# Editing a minibinder against a bacterial DUF1572 domain-containing protein

The target is a bacterial DUF1572 domain-containing protein.

Target sequence: MEKTTDKEFLNECKNRINSSFQRLYHCLEQLDDKQIWWRPNDKMNSIGILITHTCGAFRQWTITIMNNEEDVRDRPEEFLDDSKINKQELLQLATKLKSDFITAINNLDSSRLTEQRRIQGYDTTLMSAIFRALTHVEGHVGQVVLLTRIQLDHNYKIFWTPQTDEQRAERKNKH

Starting minibinder: NPDHEEPIKALMRFLIAAVAEGNDDMIKFAADTMAEFGSEKGKKFKEYIAQGKTPEEALKLIQ

Every structure and binding outcome described here is computed, not measured.

## H4Y and A17L

With the binder edits H4Y and A17L, affinity is estimated to be close to that of the template, the best design so far. In a binder loop, Y4 settles against the target's T135, which histidine only grazed. On helix 1, L17 skims the target's T5 and E8 much as alanine did. The binder's M26 also picks up target T5, but the added contact brings no net benefit, and neither edit is kept.

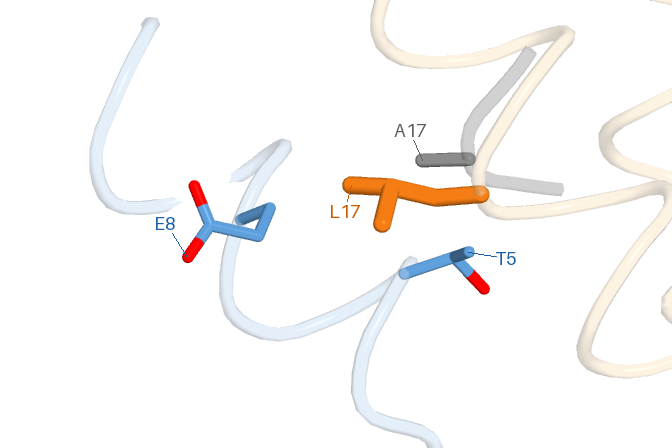
A17L beside target T5 and E8, with the old side chain in gray, the new one in orange and target residues in blue. Each close-up shows one of several predicted models, with close polar atoms joined by dashes; only those that persist from model to model count as bonds in the text.

## F29V

The predicted outcome for F29V is a large loss of affinity. From binder helix 2, F29 rests on the target's F9, M127, S128 and F131, a mostly hydrophobic patch. With valine, the binder has no reliable placement. A short, branched side chain probably cannot span the surface that the ring covers.

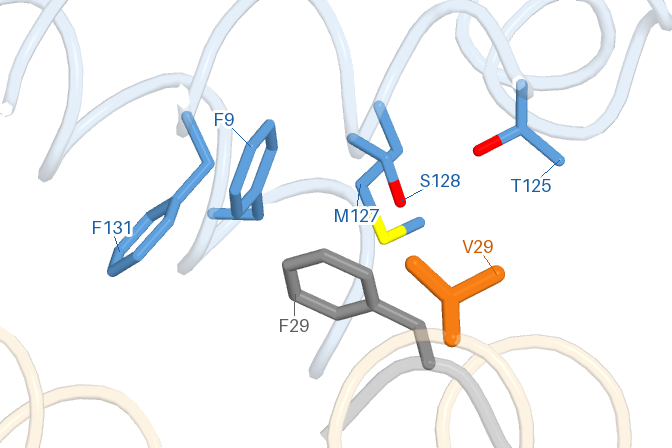
F29V with target F9, T125, M127, S128 and F131.

## E21Y

E21Y is predicted to bind far less well than the template. E21, on binder helix 1, lies against the target's K3, T4 and T5, hydrogen bonding to the backbone of both threonines and to the T5 side chain. Tyrosine yields no dependable model of the complex, plausibly because a bulky ring cannot replace a carboxylate that accepts several hydrogen bonds at once.

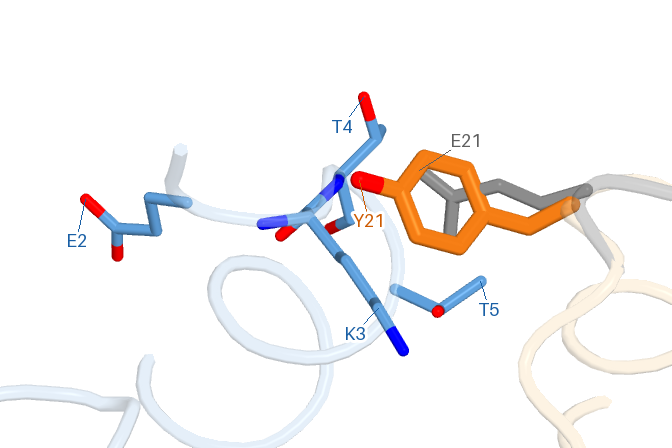
E21Y laid onto the earlier design's pose, with target E2, K3, T4 and T5.

## E21H and N23H

With E21H and N23H, predicted binding weakens sharply. N23, in the loop after binder helix 1, extends the polar network around E21 by hydrogen bonding to the target's K3, T5 and D6. The pair of histidines leaves the binding geometry uncertain, and the loss cannot be assigned to either one.

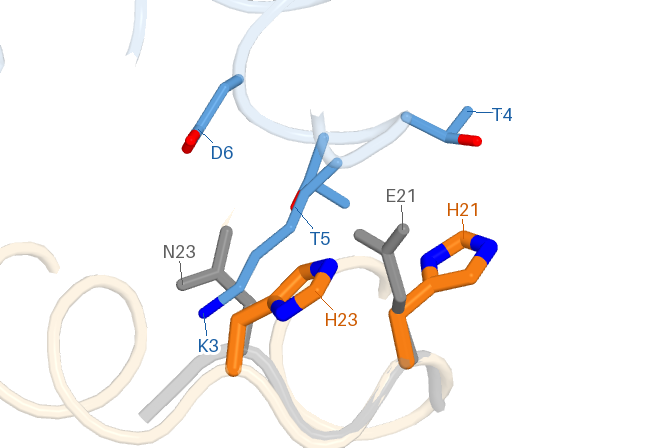
E21H and N23H laid onto the earlier design's pose, with target K3, T4, T5 and D6.

## N23S

N23S behaves in the model as a severely compromised binder. No trustworthy arrangement emerges, even with E21 intact. Asparagine's amide both donates and accepts hydrogen bonds, and serine's shorter hydroxyl side chain probably cannot bridge the target's K3, T5 and D6 in the same way.

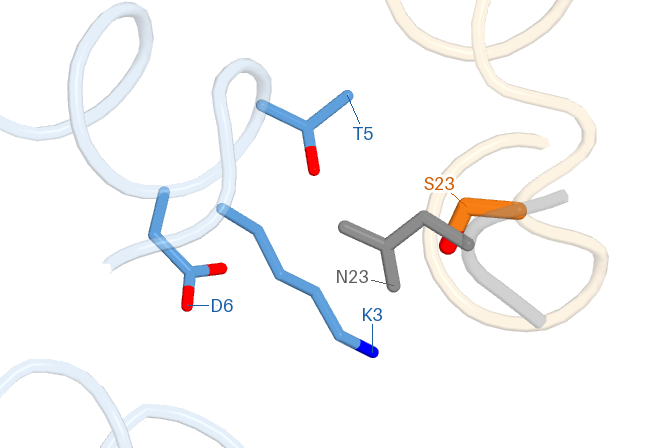
N23S with target K3, T5 and D6.

## E21D

Set against the template, E21D is predicted to be an equivalent binder. Aspartate no longer packs against the target's T4, but it still touches K3 and T5 and preserves the hydrogen bonds to T4 and T5. This suggests that the carboxylate matters more than the length of the chain carrying it. The template retains E21.

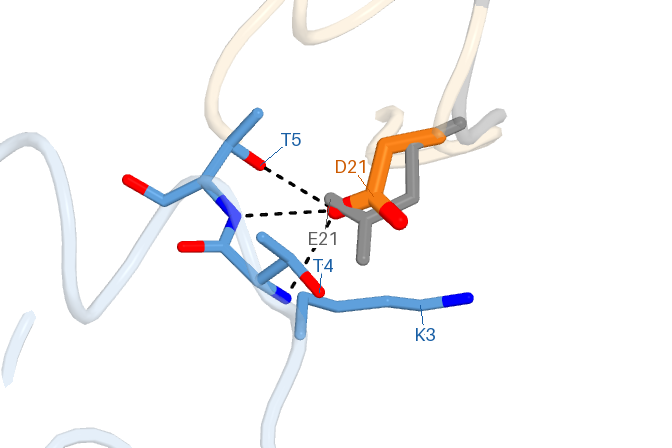
E21D with target K3, T4 and T5.

## E36D

The affinity of E36D is estimated to be higher than the template's. Both glutamate and aspartate at this position on binder helix 2 form a salt bridge with the target's R132, so the contacts alone do not explain the gain. The shorter side chain may give up less freedom on pairing. E36D is carried into the template.

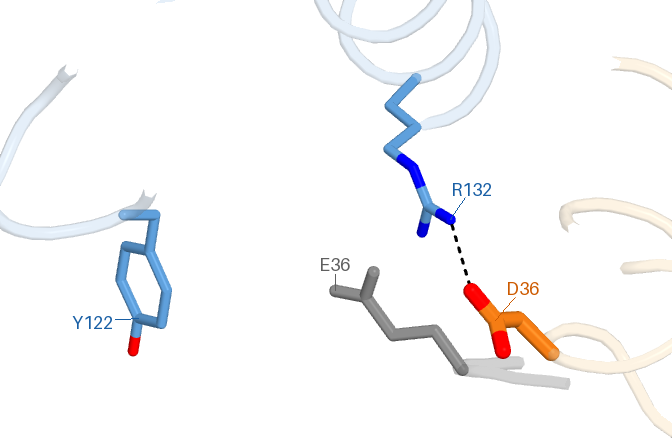
E36D with target Y122 and R132.

## H4Y and F14L

For H4Y with F14L, the prediction is a gain of affinity. Y4 again turns a glancing contact with the target's T135 into real packing. On binder helix 1, L14 keeps the contact that phenylalanine made with target F9, but trades E12 for E8. The binder's M26 also reaches target T5. This candidate alone cannot show which edit helps, and both join D36 in the template.

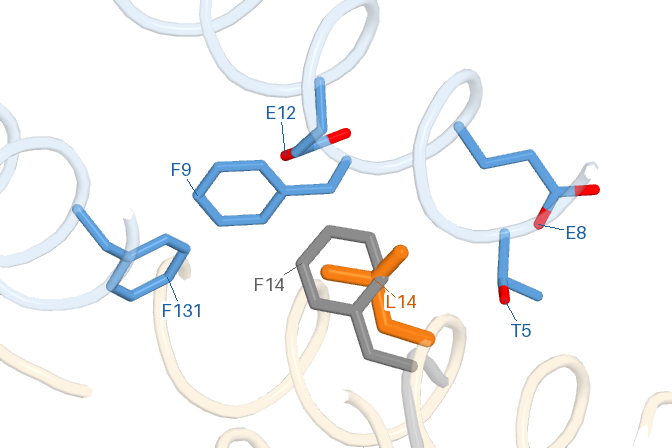
F14L with target T5, E8, F9, E12 and F131.

## A17V and F29M

The candidate carrying A17V and F29M is likely to bind far worse than the template. The binder's A17 only brushed target T5 and E8, whereas F29 covered the patch around target F9 and F131. The candidate cannot be positioned with confidence. Flexible methionine may be a poor substitute for a flat ring, although V17 could also contribute.

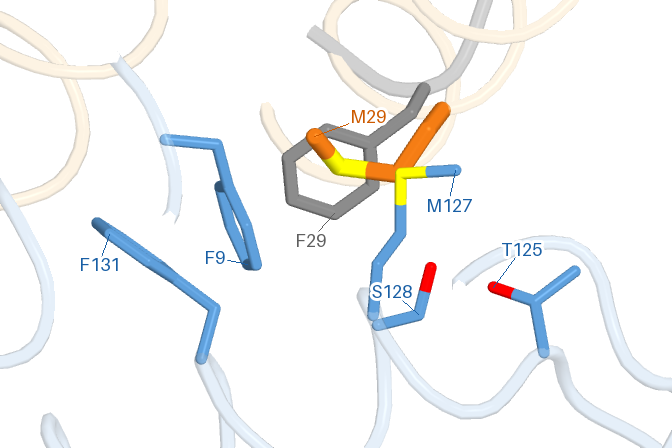
F29M with target F9, T125, M127, S128 and F131.

## A17I and E21S

With A17I and E21S, modelled binding drops steeply. I17 makes fuller contact with the target's T5 and E8, but S21 scarcely reaches T5 and makes none of glutamate's hydrogen bonds. The disruption spreads: the binder's N23 loses its packing on target K3 and its hydrogen bond to D6, and the binder's M26 leaves target F9. Losing the carboxylate is a likely cause, though the edits are not separated here.

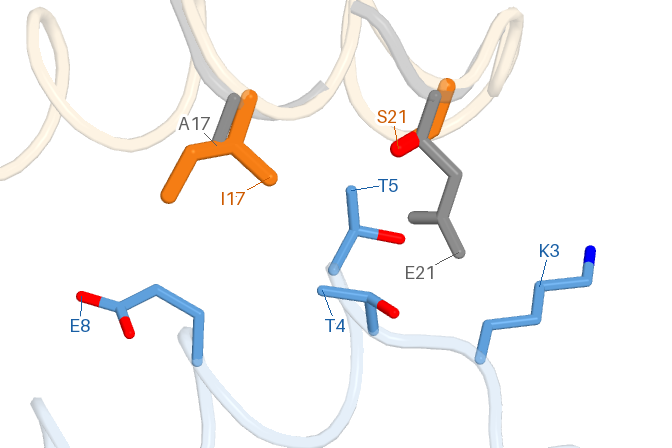
E21S and A17I with target K3, T4, T5 and E8.

## F29D

F29D is modelled as a badly impaired binder. The ring that lay on the target's F9, M127, S128 and F131 is gone, and no convincing complex results. Aspartate covers much less surface, and burying its charge among hydrophobic side chains would be costly.

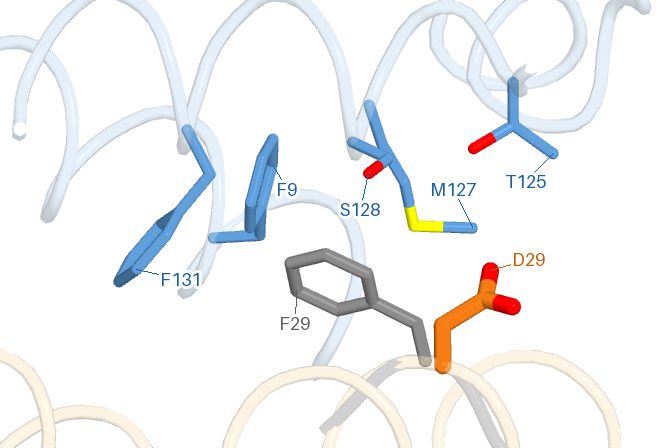
F29D laid onto the earlier design's pose, with target F9, T125, M127, S128 and F131.

## P7E

Compared with the template, P7E is expected to bind about equally well. On binder helix 1, E7 retains proline's contact with the target's F131 and adds packing and a salt bridge with R16. Meanwhile, the binder's L14 loses target E8, and its F37 loses target R132. These changes may cancel, or the new charge pair may be worth little in competition with water. P7 stays.

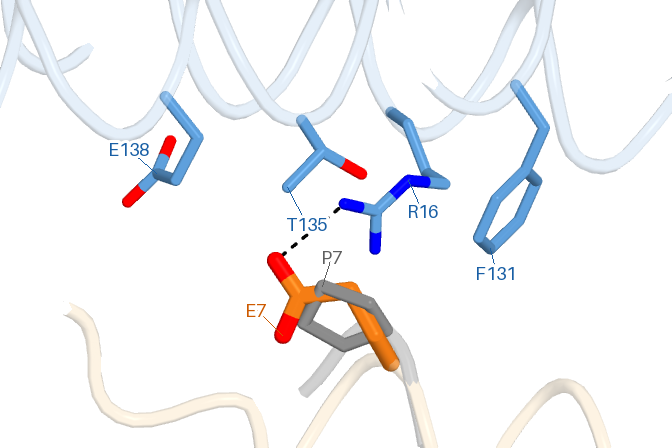
P7E with target R16, F131, T135 and E138.

## E6K and L11E

Together, E6K and L11E give a much lower estimated affinity than the template. Both sit on binder helix 1, where E6 has no consistent target contact and L11 leans on the target's F131. The candidate's placement is unresolved. Putting a charge against that aromatic ring is the more obvious suspect, but the charge reversal at position 6 cannot be excluded.

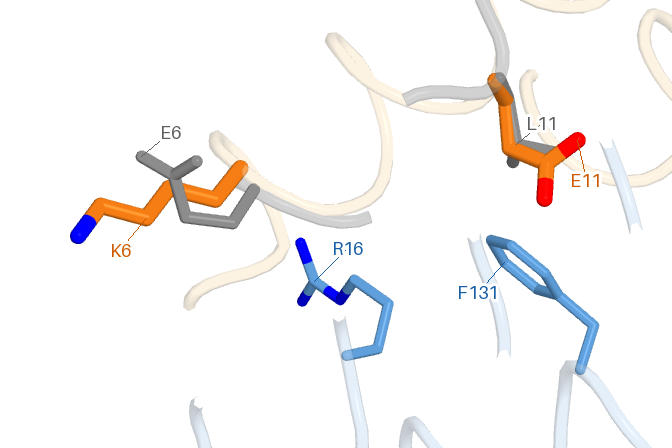
L11E and E6K laid onto the earlier design's pose, with target R16 and F131.

## L11A and A18Y

The computed outcome for L11A with A18Y is a major loss of affinity. One edit trims the leucine that meets target F131, and the other puts a large ring on helix 1 where alanine just touched target T5. With no reliable structure to inspect, lost packing and new crowding are both plausible explanations.

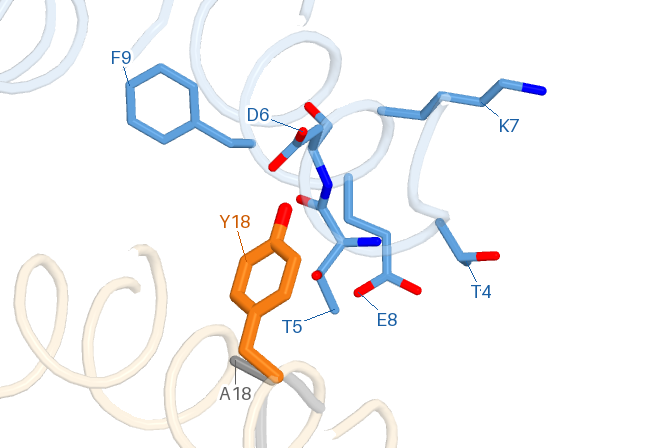
A18Y laid onto the earlier design's pose, with target T4, T5, D6, K7, E8 and F9.

## A18Q

A18Q is predicted to fall far below the template in binding. Although A18 makes only slight contact with the target's T5, glutamine alone is enough to leave the binder without a credible position. A light contact need not mean spare room. As with tyrosine, the larger side chain may crowd the target segment held by the binder's E21 and N23.

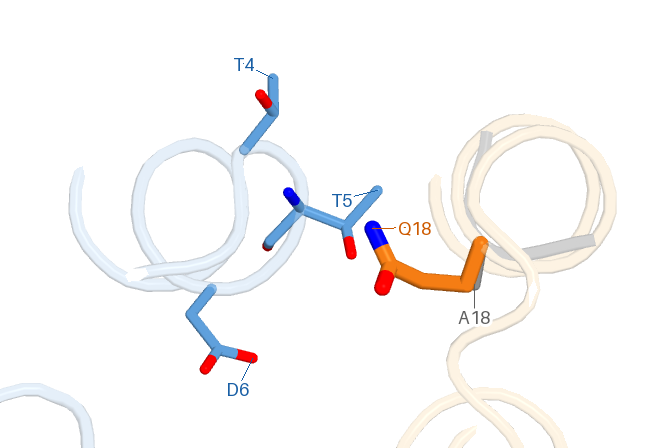
A18Q laid onto the earlier design's pose, with target T4, T5 and D6.

## E21R and F29I

With E21R and F29I, binding is expected to weaken greatly. Arginine puts a positive hydrogen bond donor where glutamate engaged target T4 and T5, while isoleucine replaces the ring against target F9 and F131. The modelled complex is too uncertain to interpret, and either edit could account for the loss.

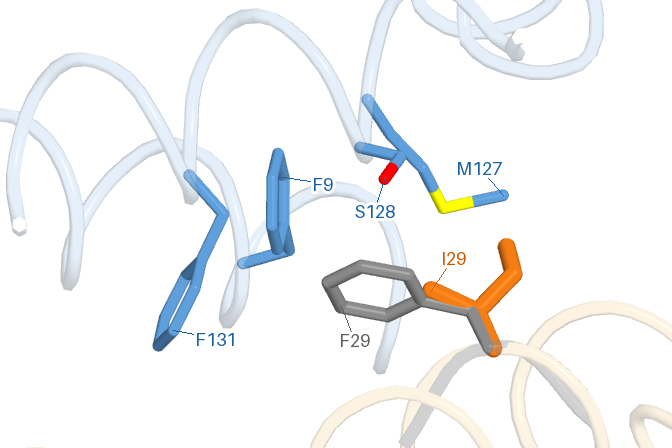
F29I with target F9, M127, S128 and F131.

## L14F

L14F behaves in the prediction as an improved binder. The restored phenylalanine gives up the target's E8 but touches F9, E12 and F131, so its broader ring may suit the aromatic patch better than leucine does. The binder's F37 loses contact with target R132, yet the balance is favorable, and F14 returns to the template. Since undoing F14L helps, the earlier gain from H4Y with F14L probably came from Y4.

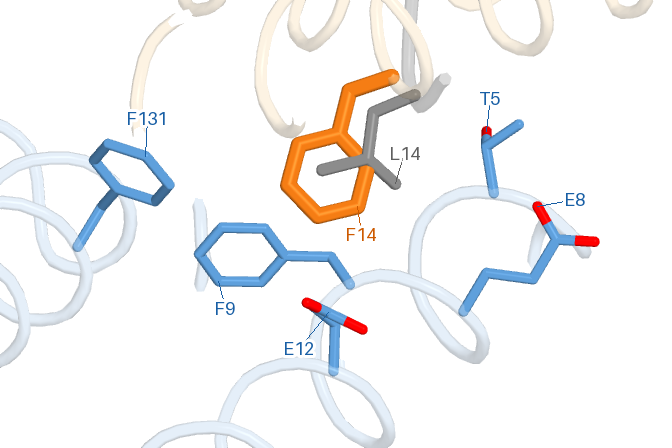
L14F with target T5, E8, F9, E12 and F131.

## A17M

Relative to the template, A17M is predicted to be a weaker binder. Methionine presses against the target's T5 and E8, which alanine only grazed, so more contact does not translate into a better result. Immobilizing a flexible, nonpolar chain against polar residues may cost more than it returns. The template keeps A17.

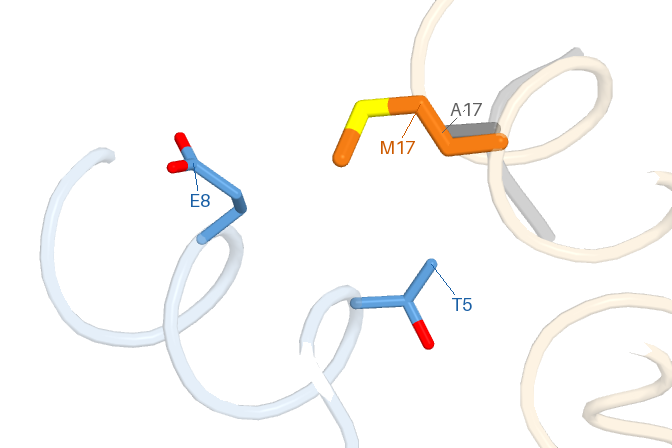
A17M with target T5 and E8.

## E21M and F29H

The affinity of the candidate with E21M and F29H is estimated to be far below the template's. Methionine cannot reproduce the carboxylate's hydrogen bonds to target T4 and T5, and histidine offers the hydrophobic patch a smaller, more polar ring. No well-defined complex is obtained, and the two effects cannot be disentangled.

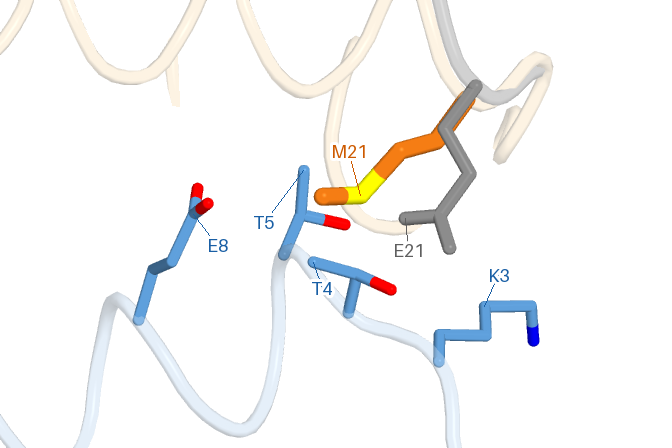
E21M laid onto the earlier design's pose, with target K3, T4, T5 and E8.

## The final design

The best design overall carries H4Y and E36D, with position 14 back to its original phenylalanine. It is predicted to bind far better than the starting minibinder, and its interface is modelled with confidence.

Final sequence: NPDYEEPIKALMRFLIAAVAEGNDDMIKFAADTMADFGSEKGKKFKEYIAQGKTPEEALKLIQ

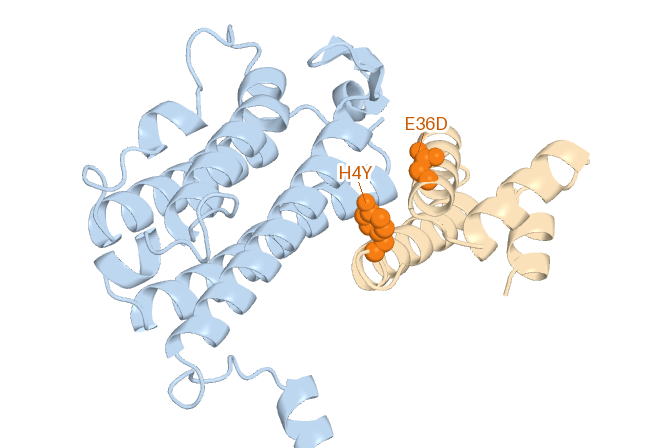
The whole final complex, with the target in pale blue, the binder in pale orange and the side chains that differ from the start as orange spheres.

## What this target wants from a binder

The predictions favor broad hydrophobic coverage of the target's F9, M127 and F131. The binder's F29 is central, and every candidate replacing it fares far worse. Phenylalanine is also preferred to leucine at binder position 14. The binder's P7, L11, M26, T33 and F37 complete this surface. L11 is changed only alongside other edits, and the last three are untested.

Near the target's N-terminus, the predictions favor precise hydrogen bonding: a carboxylate at binder position 21, either glutamate or aspartate, and asparagine at 23. Alanine suits the neighboring positions 17 and 18. Larger residues at 17 bring no evident benefit, and both candidates enlarging 18 suffer heavily.

The modelled gains come from aspartate at binder position 36, paired with target R132, and probably from tyrosine at position 4, against target T135. The binder's R13 keeps a salt bridge to target E12, and its D25 packs against target T114, though neither is tested.

The predictions argue against shrinking or charging the hydrophobic center, removing the carboxylate at 21 or the amide at 23, and adding bulk at 18. Extra contacts alone, even a new salt bridge, do not guarantee higher predicted affinity.